# Design review: a minibinder for a ribonuclease P subunit

The target was the ribonuclease P protein subunit p14-like from Centruroides, possibly a single domain of it.

Target sequence: MEFLEEASPYKDKEFCYLDVFLEFDRNYENEIDENHFKCIVVQALQQMFGIVGSAIDIDVLKYREEDRRAFLRCPGKKVEKVRIALTIFSSYENVNCCFRINKVTPDLTSLSKNT

Starting binder: GEEQRRADVAAVILVLIGRVRRLTEGHPRRLRALAKLRSLIESGVLQEVAEDMVDENSPEEVQAYFAENREDIARAAQ

The predicted pose of the binder on its target:
Amino acid sequence: MEFLEEASPYKDKEFCYLDVFLEFDRNYENEIDENHFKCIVVQALQQMFGIVGSAIDIDVLKYREEDRRAFLRCPGKKVEKVRIALTIFSSYENVNCCFRINKVTPDLTSLSKNT
Amino acid sequence: GEEQRRADVAAVILVLIGRVRRLTEGHPRRLRALAKLRSLIESGVLQEVAEDMVDENSPEEVQAYFAENREDIARAAQ
């Protein structure tokens, strides 16, 4: 019998979904398509956790290039790593930026309700 | 054993703390990032993440991680 501790509510779920925006502090001139966005997410994970912690299956389910908004899917066991990496990510190509995490949910339909 | 696992988890936590301090150095949102880090420590989430990192990897991979990240461990001690 294990002690009761606060734990991630998502770790028992097969998948978890995140609604996120990538925002820059000034105009970022280059286009960021879906594959590029995924590479930035992977870069955030690698910067934060290195080799040991960065082997996480990330899927981009939907991407809106106009405001750099994505719906991401990851294993529920890994969502806290993803949240940490995205929260800490702060610079890309020498431009200050941040991810804004709008929603985290184990239920994909909950994501589509919020527009 | 369990004693070694607990020590490895503590060392991973130090790497993560030092990493946050390094990645946010000089950034306008540094204080926000540090407040989030404190929240993750207080809630036990950082502990869970560190445990997963130790448990998912071989002891050899974990020790290599510490060697590669000695500077972040030292930074966390400040």
């Amino acid at each position: 019998m294990e002690f009761l501790e606060e734990a991630s509510p998502y770790k028992d779920k097969e998948f978890c979904y995140l609604d996120v925006f990538l925002e820059f502090d000034r105009n970022y001139e280059n286009e960021i398509d879906e594959n590029h966005f995924k590479c930035i997410v992977v870069q955030a994970l690698q910067q934060m956790f290195g080799i040991v912690g960065s082997a996480i299956d990330i899927d981009v389910l939907k991407y809106r290039e106009e405001d750099r908004r994505a719906f991401l899917r990851c294993p529920g066991k890994k969502v806290e790593k993803v949240r940490i990496a995205l929260t800490i990510f702060s610079s890309y190509e020498n431009v200050n930026c941040c991810f804004r995490i709008n929603k985290v949910t184990p239920d994909l339909t909950s994501l589509s309700k919020n527009t | 054993g369990e004693e070694q696992r607990r020590a490895d988890v503590a060392a991973v936590i130090l790497v993560l703390i030092g990493r946050v301090r390094r990645l946010t150095e000089g950034h306008p949102r540094r204080l926000r990032a540090l407040a989030k880090l404190r929240s993750l420590i207080e809630s036990g989430v950082l502990q869970e993440v560190a445990e997963d990192m130790v448990d998912e990897n071989s002891p050899e991979e974990v020790q290599a991680y510490f060697a590669e990240n000695r500077e972040d461990i030292a930074r966390a001690a400040q």

All structures and binding effects described here were computed, not measured.

## 1. Arg21Phe and Arg29Asn

Arg21Phe with Arg29Asn was predicted to be a strongly affinity-reducing change, so the starting design remained the reference. Binder position 21 made no stable contact either way. In the loop after helix 1, Asn29 kept the hydrogen bond to the backbone of target Cys97 and gained contact with Ser90, but lost arginine's salt bridge to Asp25 and packing against Cys98. Losing the charge pair probably contributed.

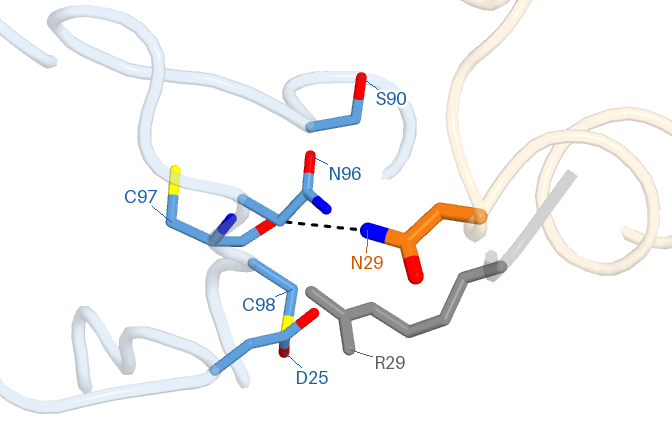
Arg29Asn near target Asp25, Ser90, Cys97 and Cys98, with the old side chain gray, the new one orange and target residues blue. Dashes in these pictures mark polar contacts in a single prediction; the discussion ignores those that don't recur across predictions.

## 2. Val15Ile and Tyr65Phe

Relative to the reference, Val15Ile with Tyr65Phe sharply reduced predicted binding. Binder position 15 stayed off the interface. Without its hydroxyl, Phe65 in helix 4 could not hydrogen-bond to the backbone of target Phe49. It still lay against that residue but left Val52.

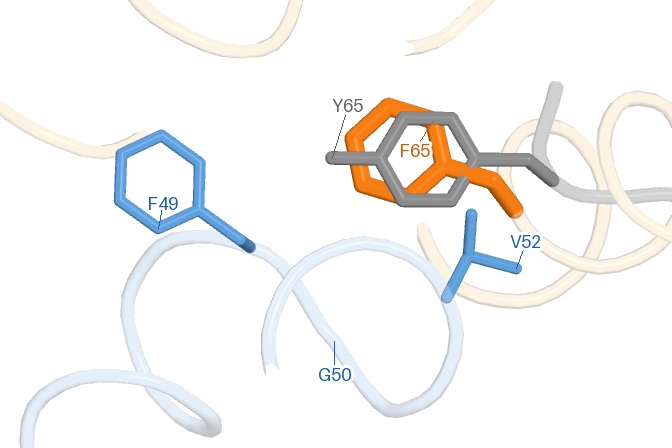
Tyr65Phe beside target Phe49, Gly50 and Val52.

## 3. Ile41Leu and Tyr65Phe

According to the prediction, Ile41Leu with Tyr65Phe made the binder far worse at holding the target. Position 41, in helix 2, had no lasting contact. This time Phe65 kept target Val52 and lost Phe49 entirely, while binder Val49 also lost target Phe49. The missing hydroxyl was common to both steps, but was never tested alone.

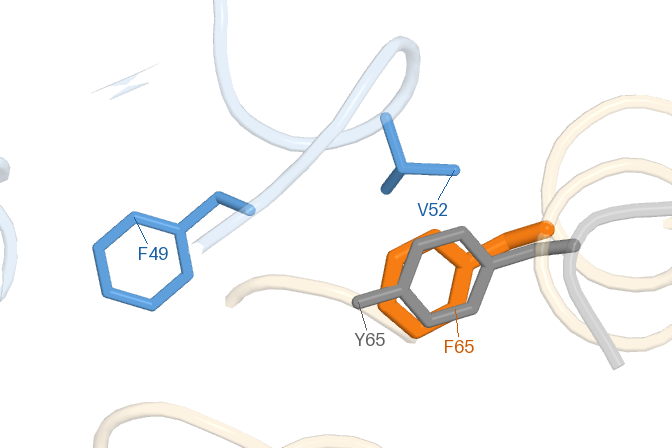
Tyr65Phe beside target Phe49 and Val52.

## 4. Ser43Arg, Leu46Phe and Glu48Arg

Ser43Arg, Leu46Phe and Glu48Arg left a much weaker predicted binder, which could not be placed reliably on the target. In the reference, Ser43 grazed target Glu6, Leu46 made no regular contact, and Glu48 in helix 3 touched Ala7 and hydrogen-bonded to the Ser8 backbone. Added bulk or the charge reversal near target Lys11 may have been responsible.

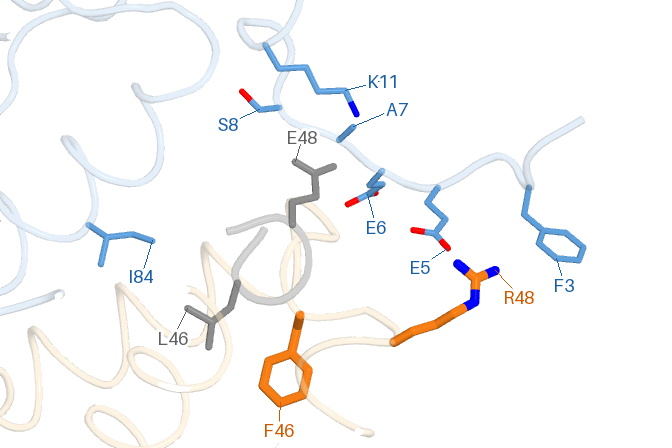
Glu48Arg and Leu46Phe, laid onto the earlier design's pose, near target Glu6, Ala7, Ser8, Lys11 and Ile84.

## 5. Arg29Tyr and Glu56Gln

Arg29Tyr and Glu56Gln came next, and they badly hurt predicted binding. Tyr29 rested against target Cys97 and Cys98 without the Asp25 salt bridge or the backbone hydrogen bond. In helix 3, neutral Gln56 gave up the salt bridges to target Lys78 and Lys81. Binder Asp52 took over those lysines, apparently without making up the loss.

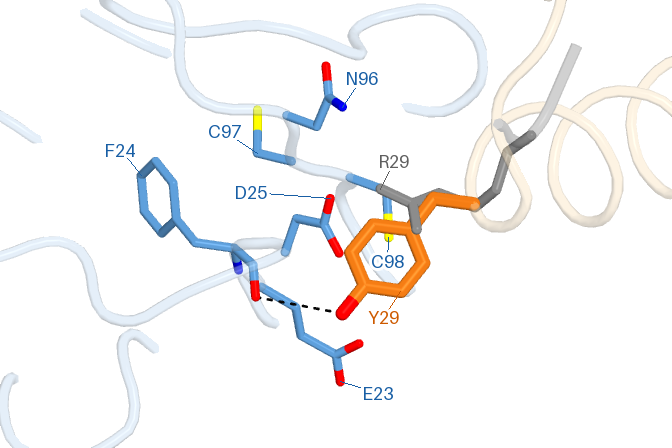
Arg29Tyr near target Asp25, Asn96, Cys97 and Cys98.

## 6. His27Arg and Asp72Glu

In the modelled complex, His27Arg with Asp72Glu was an affinity-enhancing change, and the variant became the reference. Loop residue His27 had touched target Ser90 and Asn96 and hydrogen-bonded to the Ser90 backbone. The longer arginine lay along Ser90 and Ser91 and hydrogen-bonded to Ser91 and Asn96, plausibly a better match for this polar loop. Position 72 stayed clear of the target, though its effect was not isolated.

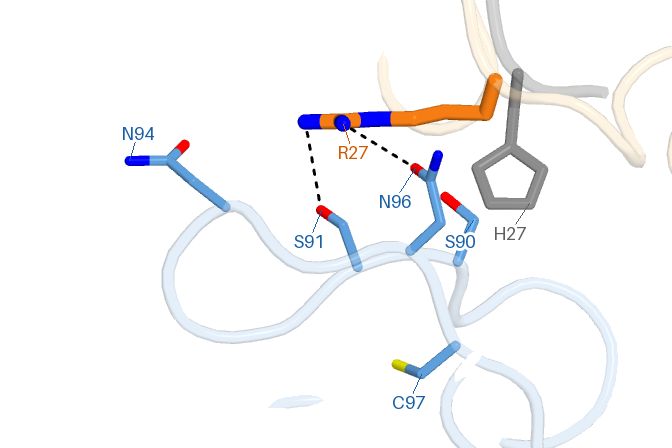
His27Arg beside target Ser90, Ser91 and Asn96.

## 7. Arg19Tyr and Met53Ala

What Arg19Tyr with Met53Ala did to computed binding was reduce it greatly, leaving no trustworthy placement. Arg19, in helix 1, had hydrogen-bonded to the backbone of target Gln47 and leaned on Met48. Met53, in helix 3, had contacted target Phe49 and Lys81. Tyrosine may have been a poor substitute for the flexible donor, and alanine probably left a gap.

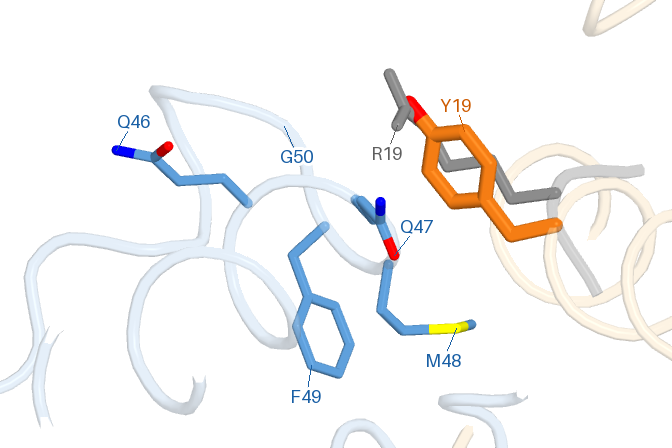
Arg19Tyr, laid onto the earlier design's pose, near target Gln47, Met48 and Phe49.

## 8. Arg27Leu, Pro28Ser and Met53Glu

The prediction had Arg27Leu, Pro28Ser and Met53Glu making the binder far worse at holding the target, again with no dependable pose. Leucine could not supply Arg27's side-chain hydrogen bonds, serine replaced a rigid proline that touched target Asn96, and glutamate put a charge where methionine had met target Phe49. Any of these could have mattered.

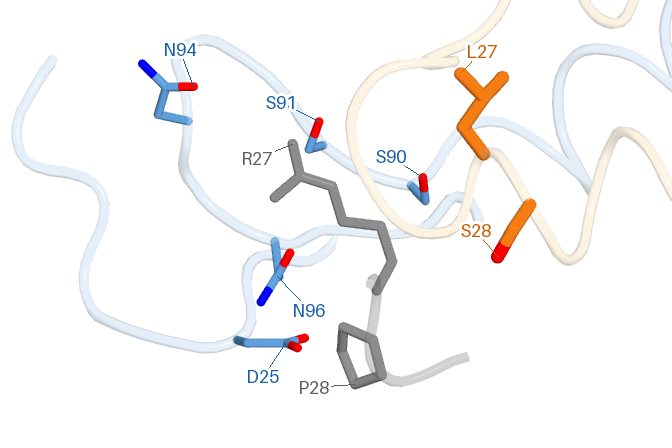
Arg27Leu and Pro28Ser, laid onto the earlier design's pose, near target Ser90, Ser91 and Asn96.

## 9. Met53Leu and Tyr65His

Met53Leu with Tyr65His left the binder much weaker in the model. Leu53 preserved methionine's contacts with target Phe49 and Lys81. His65 shifted to target Ile51, losing the hydrogen bond and the packing against Phe49 and Val52, which made it the likelier cause.

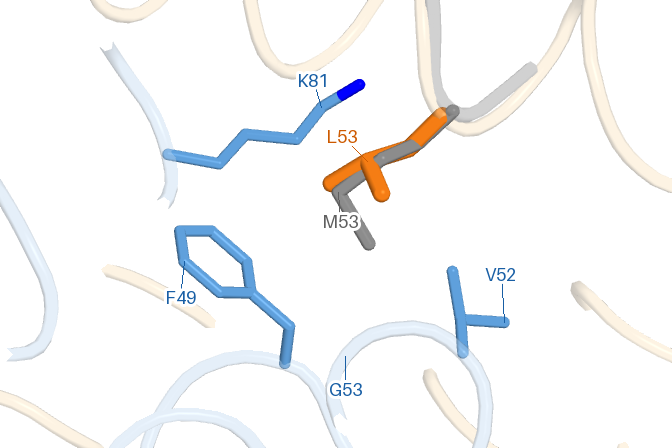
Met53Leu near target Phe49, Val52 and Lys81.

## 10. Val49Ile and Tyr65Arg

The next pair, Val49Ile and Tyr65Arg, hurt predicted binding. In helix 3, the larger Ile49 added target Phe49 and Glu80 to its Lys81 contact, but Arg65 only skimmed the target from Phe49 to Val52. Binder Lys36 also came close to target Arg83, a like charge. The lost aromatic ring may have outweighed the extra packing.

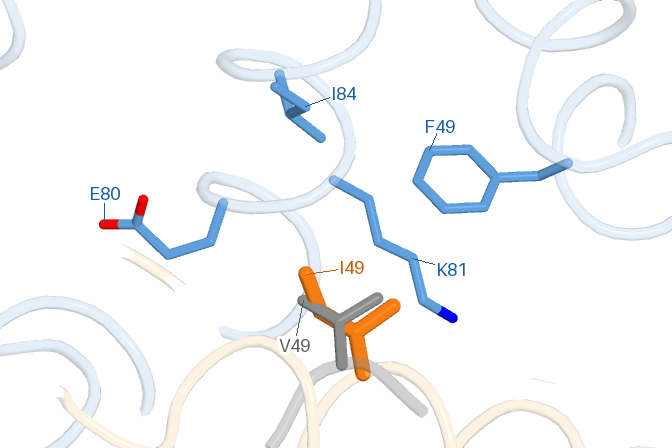
Val49Ile near target Phe49, Glu80, Lys81 and Ile84.

## 11. Lys36Phe and Val62Ile

Lys36Phe with Val62Ile was computed to be an affinity-enhancing change, and both edits were carried forward. In helix 2, Lys36 had hardly reached target Thr87, whereas Phe36 settled against Ile84, Thr87 and Ile88. Covering this largely nonpolar helix face, and removing a positive charge near target Arg83, seemed the likeliest explanation. Ile62, in helix 4, only brushed target Val52.

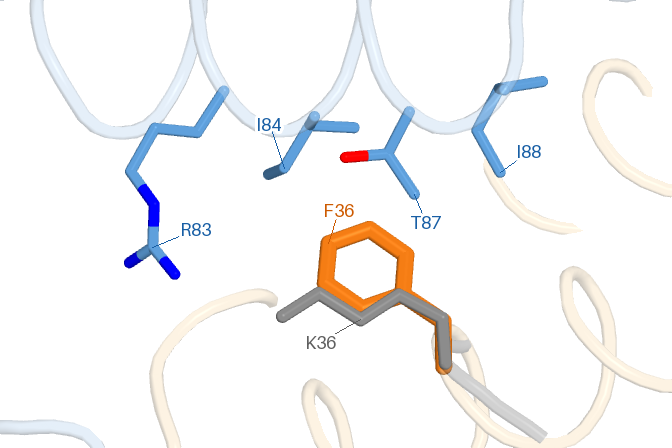
Lys36Phe beside target Arg83, Ile84, Thr87 and Ile88.

## 12. Leu23Ser, Pro28Asp and Tyr65Val

Against the new reference, Leu23Ser, Pro28Asp and Tyr65Val cut predicted binding sharply. Ser23, in helix 1, retained its backbone hydrogen bond to target Ser90 but lost leucine's packing against Gln47 and Ile88. Asp28 left target Asn96, and binder Arg27 lost its contacts with target Ser90 and Ser91. Val65 still touched target Val52 but lacked the hydrogen bond to Phe49. The damage was too widespread to assign to one edit.

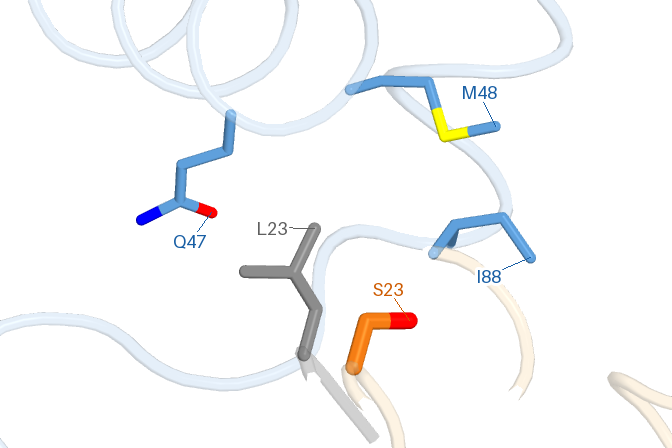
Leu23Ser near target Gln47, Met48 and Ile88.

## 13. Arg27Lys, Ile62Leu and Tyr65Phe

According to the prediction, Arg27Lys, Ile62Leu and Tyr65Phe made the binder better at holding the target, and this variant became the reference. Lys27 kept only the contact with target Ser90, Leu62 left the interface, and Phe65 traded the hydrogen bond and target Val52 for packing against Phe49. Binder Glu61 picked up target Val52, and binder Arg19 moved its hydrogen bond from target Gln47 to Met48. These contacts did not explain the gain. Despite steps 2 and 3, the tyrosine hydroxyl was dispensable in this background.

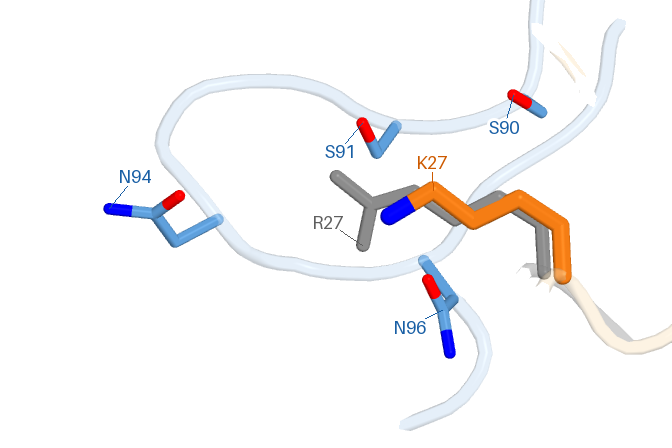
Arg27Lys near target Ser90, Ser91 and Asn96.

## 14. Lys27Asp and Phe65Lys

Lys27Asp with Phe65Lys left a far weaker predicted binder, whose position on the target was uncertain. A short acid replaced the long basic side chain at target Ser90, and a charged chain replaced the ring against target Phe49. Either could have unseated the binder.

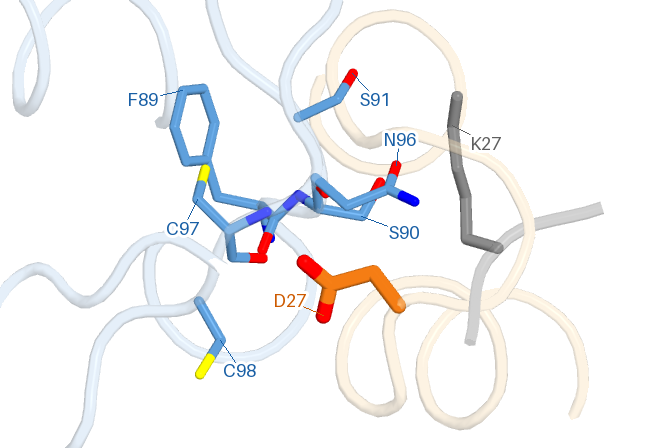
Lys27Asp, laid onto the earlier design's pose, near target Ser90, Ser91 and Asn96.

## 15. Phe36Leu and Glu68Met

Phe36Leu and Glu68Met followed, and they hurt predicted binding. Leu36 reached target Thr87 but neither Ile84 nor Ile88, suggesting that this patch needed breadth as well as hydrophobicity. Met68, in helix 4, lost glutamate's faint contact with target Gly50 and Ile51. The salt bridge from binder Asp52 to target Lys11 also disappeared, as did binder Arg29's hydrogen bond to target Cys97.

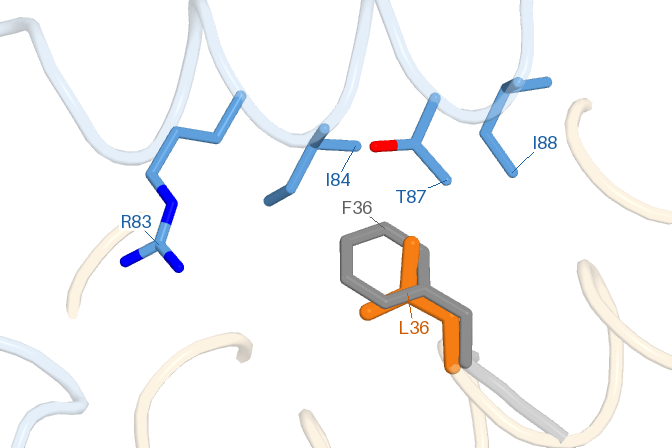
Phe36Leu beside target Ile84, Thr87 and Ile88.

## 16. Leu40Lys and Glu56Leu

Leu40Lys with Glu56Leu was a strongly affinity-reducing change in the prediction. In helix 2, Lys40 gained a salt bridge to target Glu80, but abandoned Ile84 and sat near the like-charged Arg83. Binder Phe36 also lost target Ile88. Leu56 no longer engaged target Lys78 and Lys81, and, as in step 5, binder Asp52 stepped in without rescuing the design.

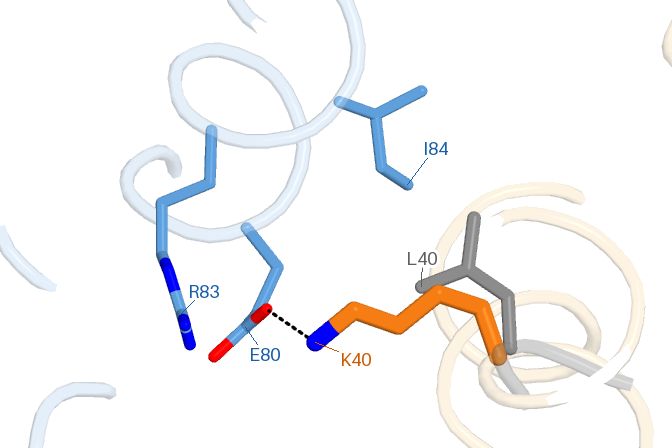
Leu40Lys near target Glu80, Arg83 and Ile84.

## What this target wants

The best design was the reference from step 13. It had a confidently modelled interface and was predicted to bind far better than the start, from which it differed by His27Lys, Lys36Phe, Val62Leu, Tyr65Phe and Asp72Glu.

Final binder: GEEQRRADVAAVILVLIGRVRRLTEGKPRRLRALAFLRSLIESGVLQEVAEDMVDENSPEELQAFFAENREEIARAAQ

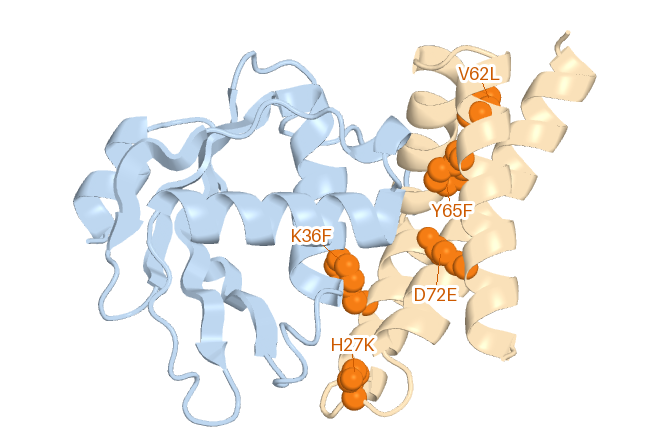
The final complex, with the target pale blue, the binder pale orange and side chains that differ from the start as orange spheres.

Because edits always came in groups, preferences at single positions remain inferences. The predictions favored a nonpolar centre. Binder Leu16, Val20 and Leu23 covered the target patch formed by Met48, Phe49 and Ile88, while Phe36 and Leu40 covered the helix face around target Ile84. Binder Val49, Met53 and Phe65 gathered around target Phe49. A broad aromatic ring was favored at position 36, and tyrosine or phenylalanine at 65, depending on the background.

Around that centre, the predictions favored long, charged side chains on the binder: Arg19 donating to the target backbone at Gln47 or Met48, arginine or lysine at 27 beside target Ser90, Arg29 paired with target Asp25, and Glu56 with target Lys78 and Lys81. Binder Pro28, against target Asn96, was also retained.

The predictions argued against neutralizing binder positions 29 or 56, shrinking 23, 36 or 53, putting leucine or an acid at 27, and placing charge at 40, 53 or 65. A new salt bridge did not appear to repay lost nonpolar packing.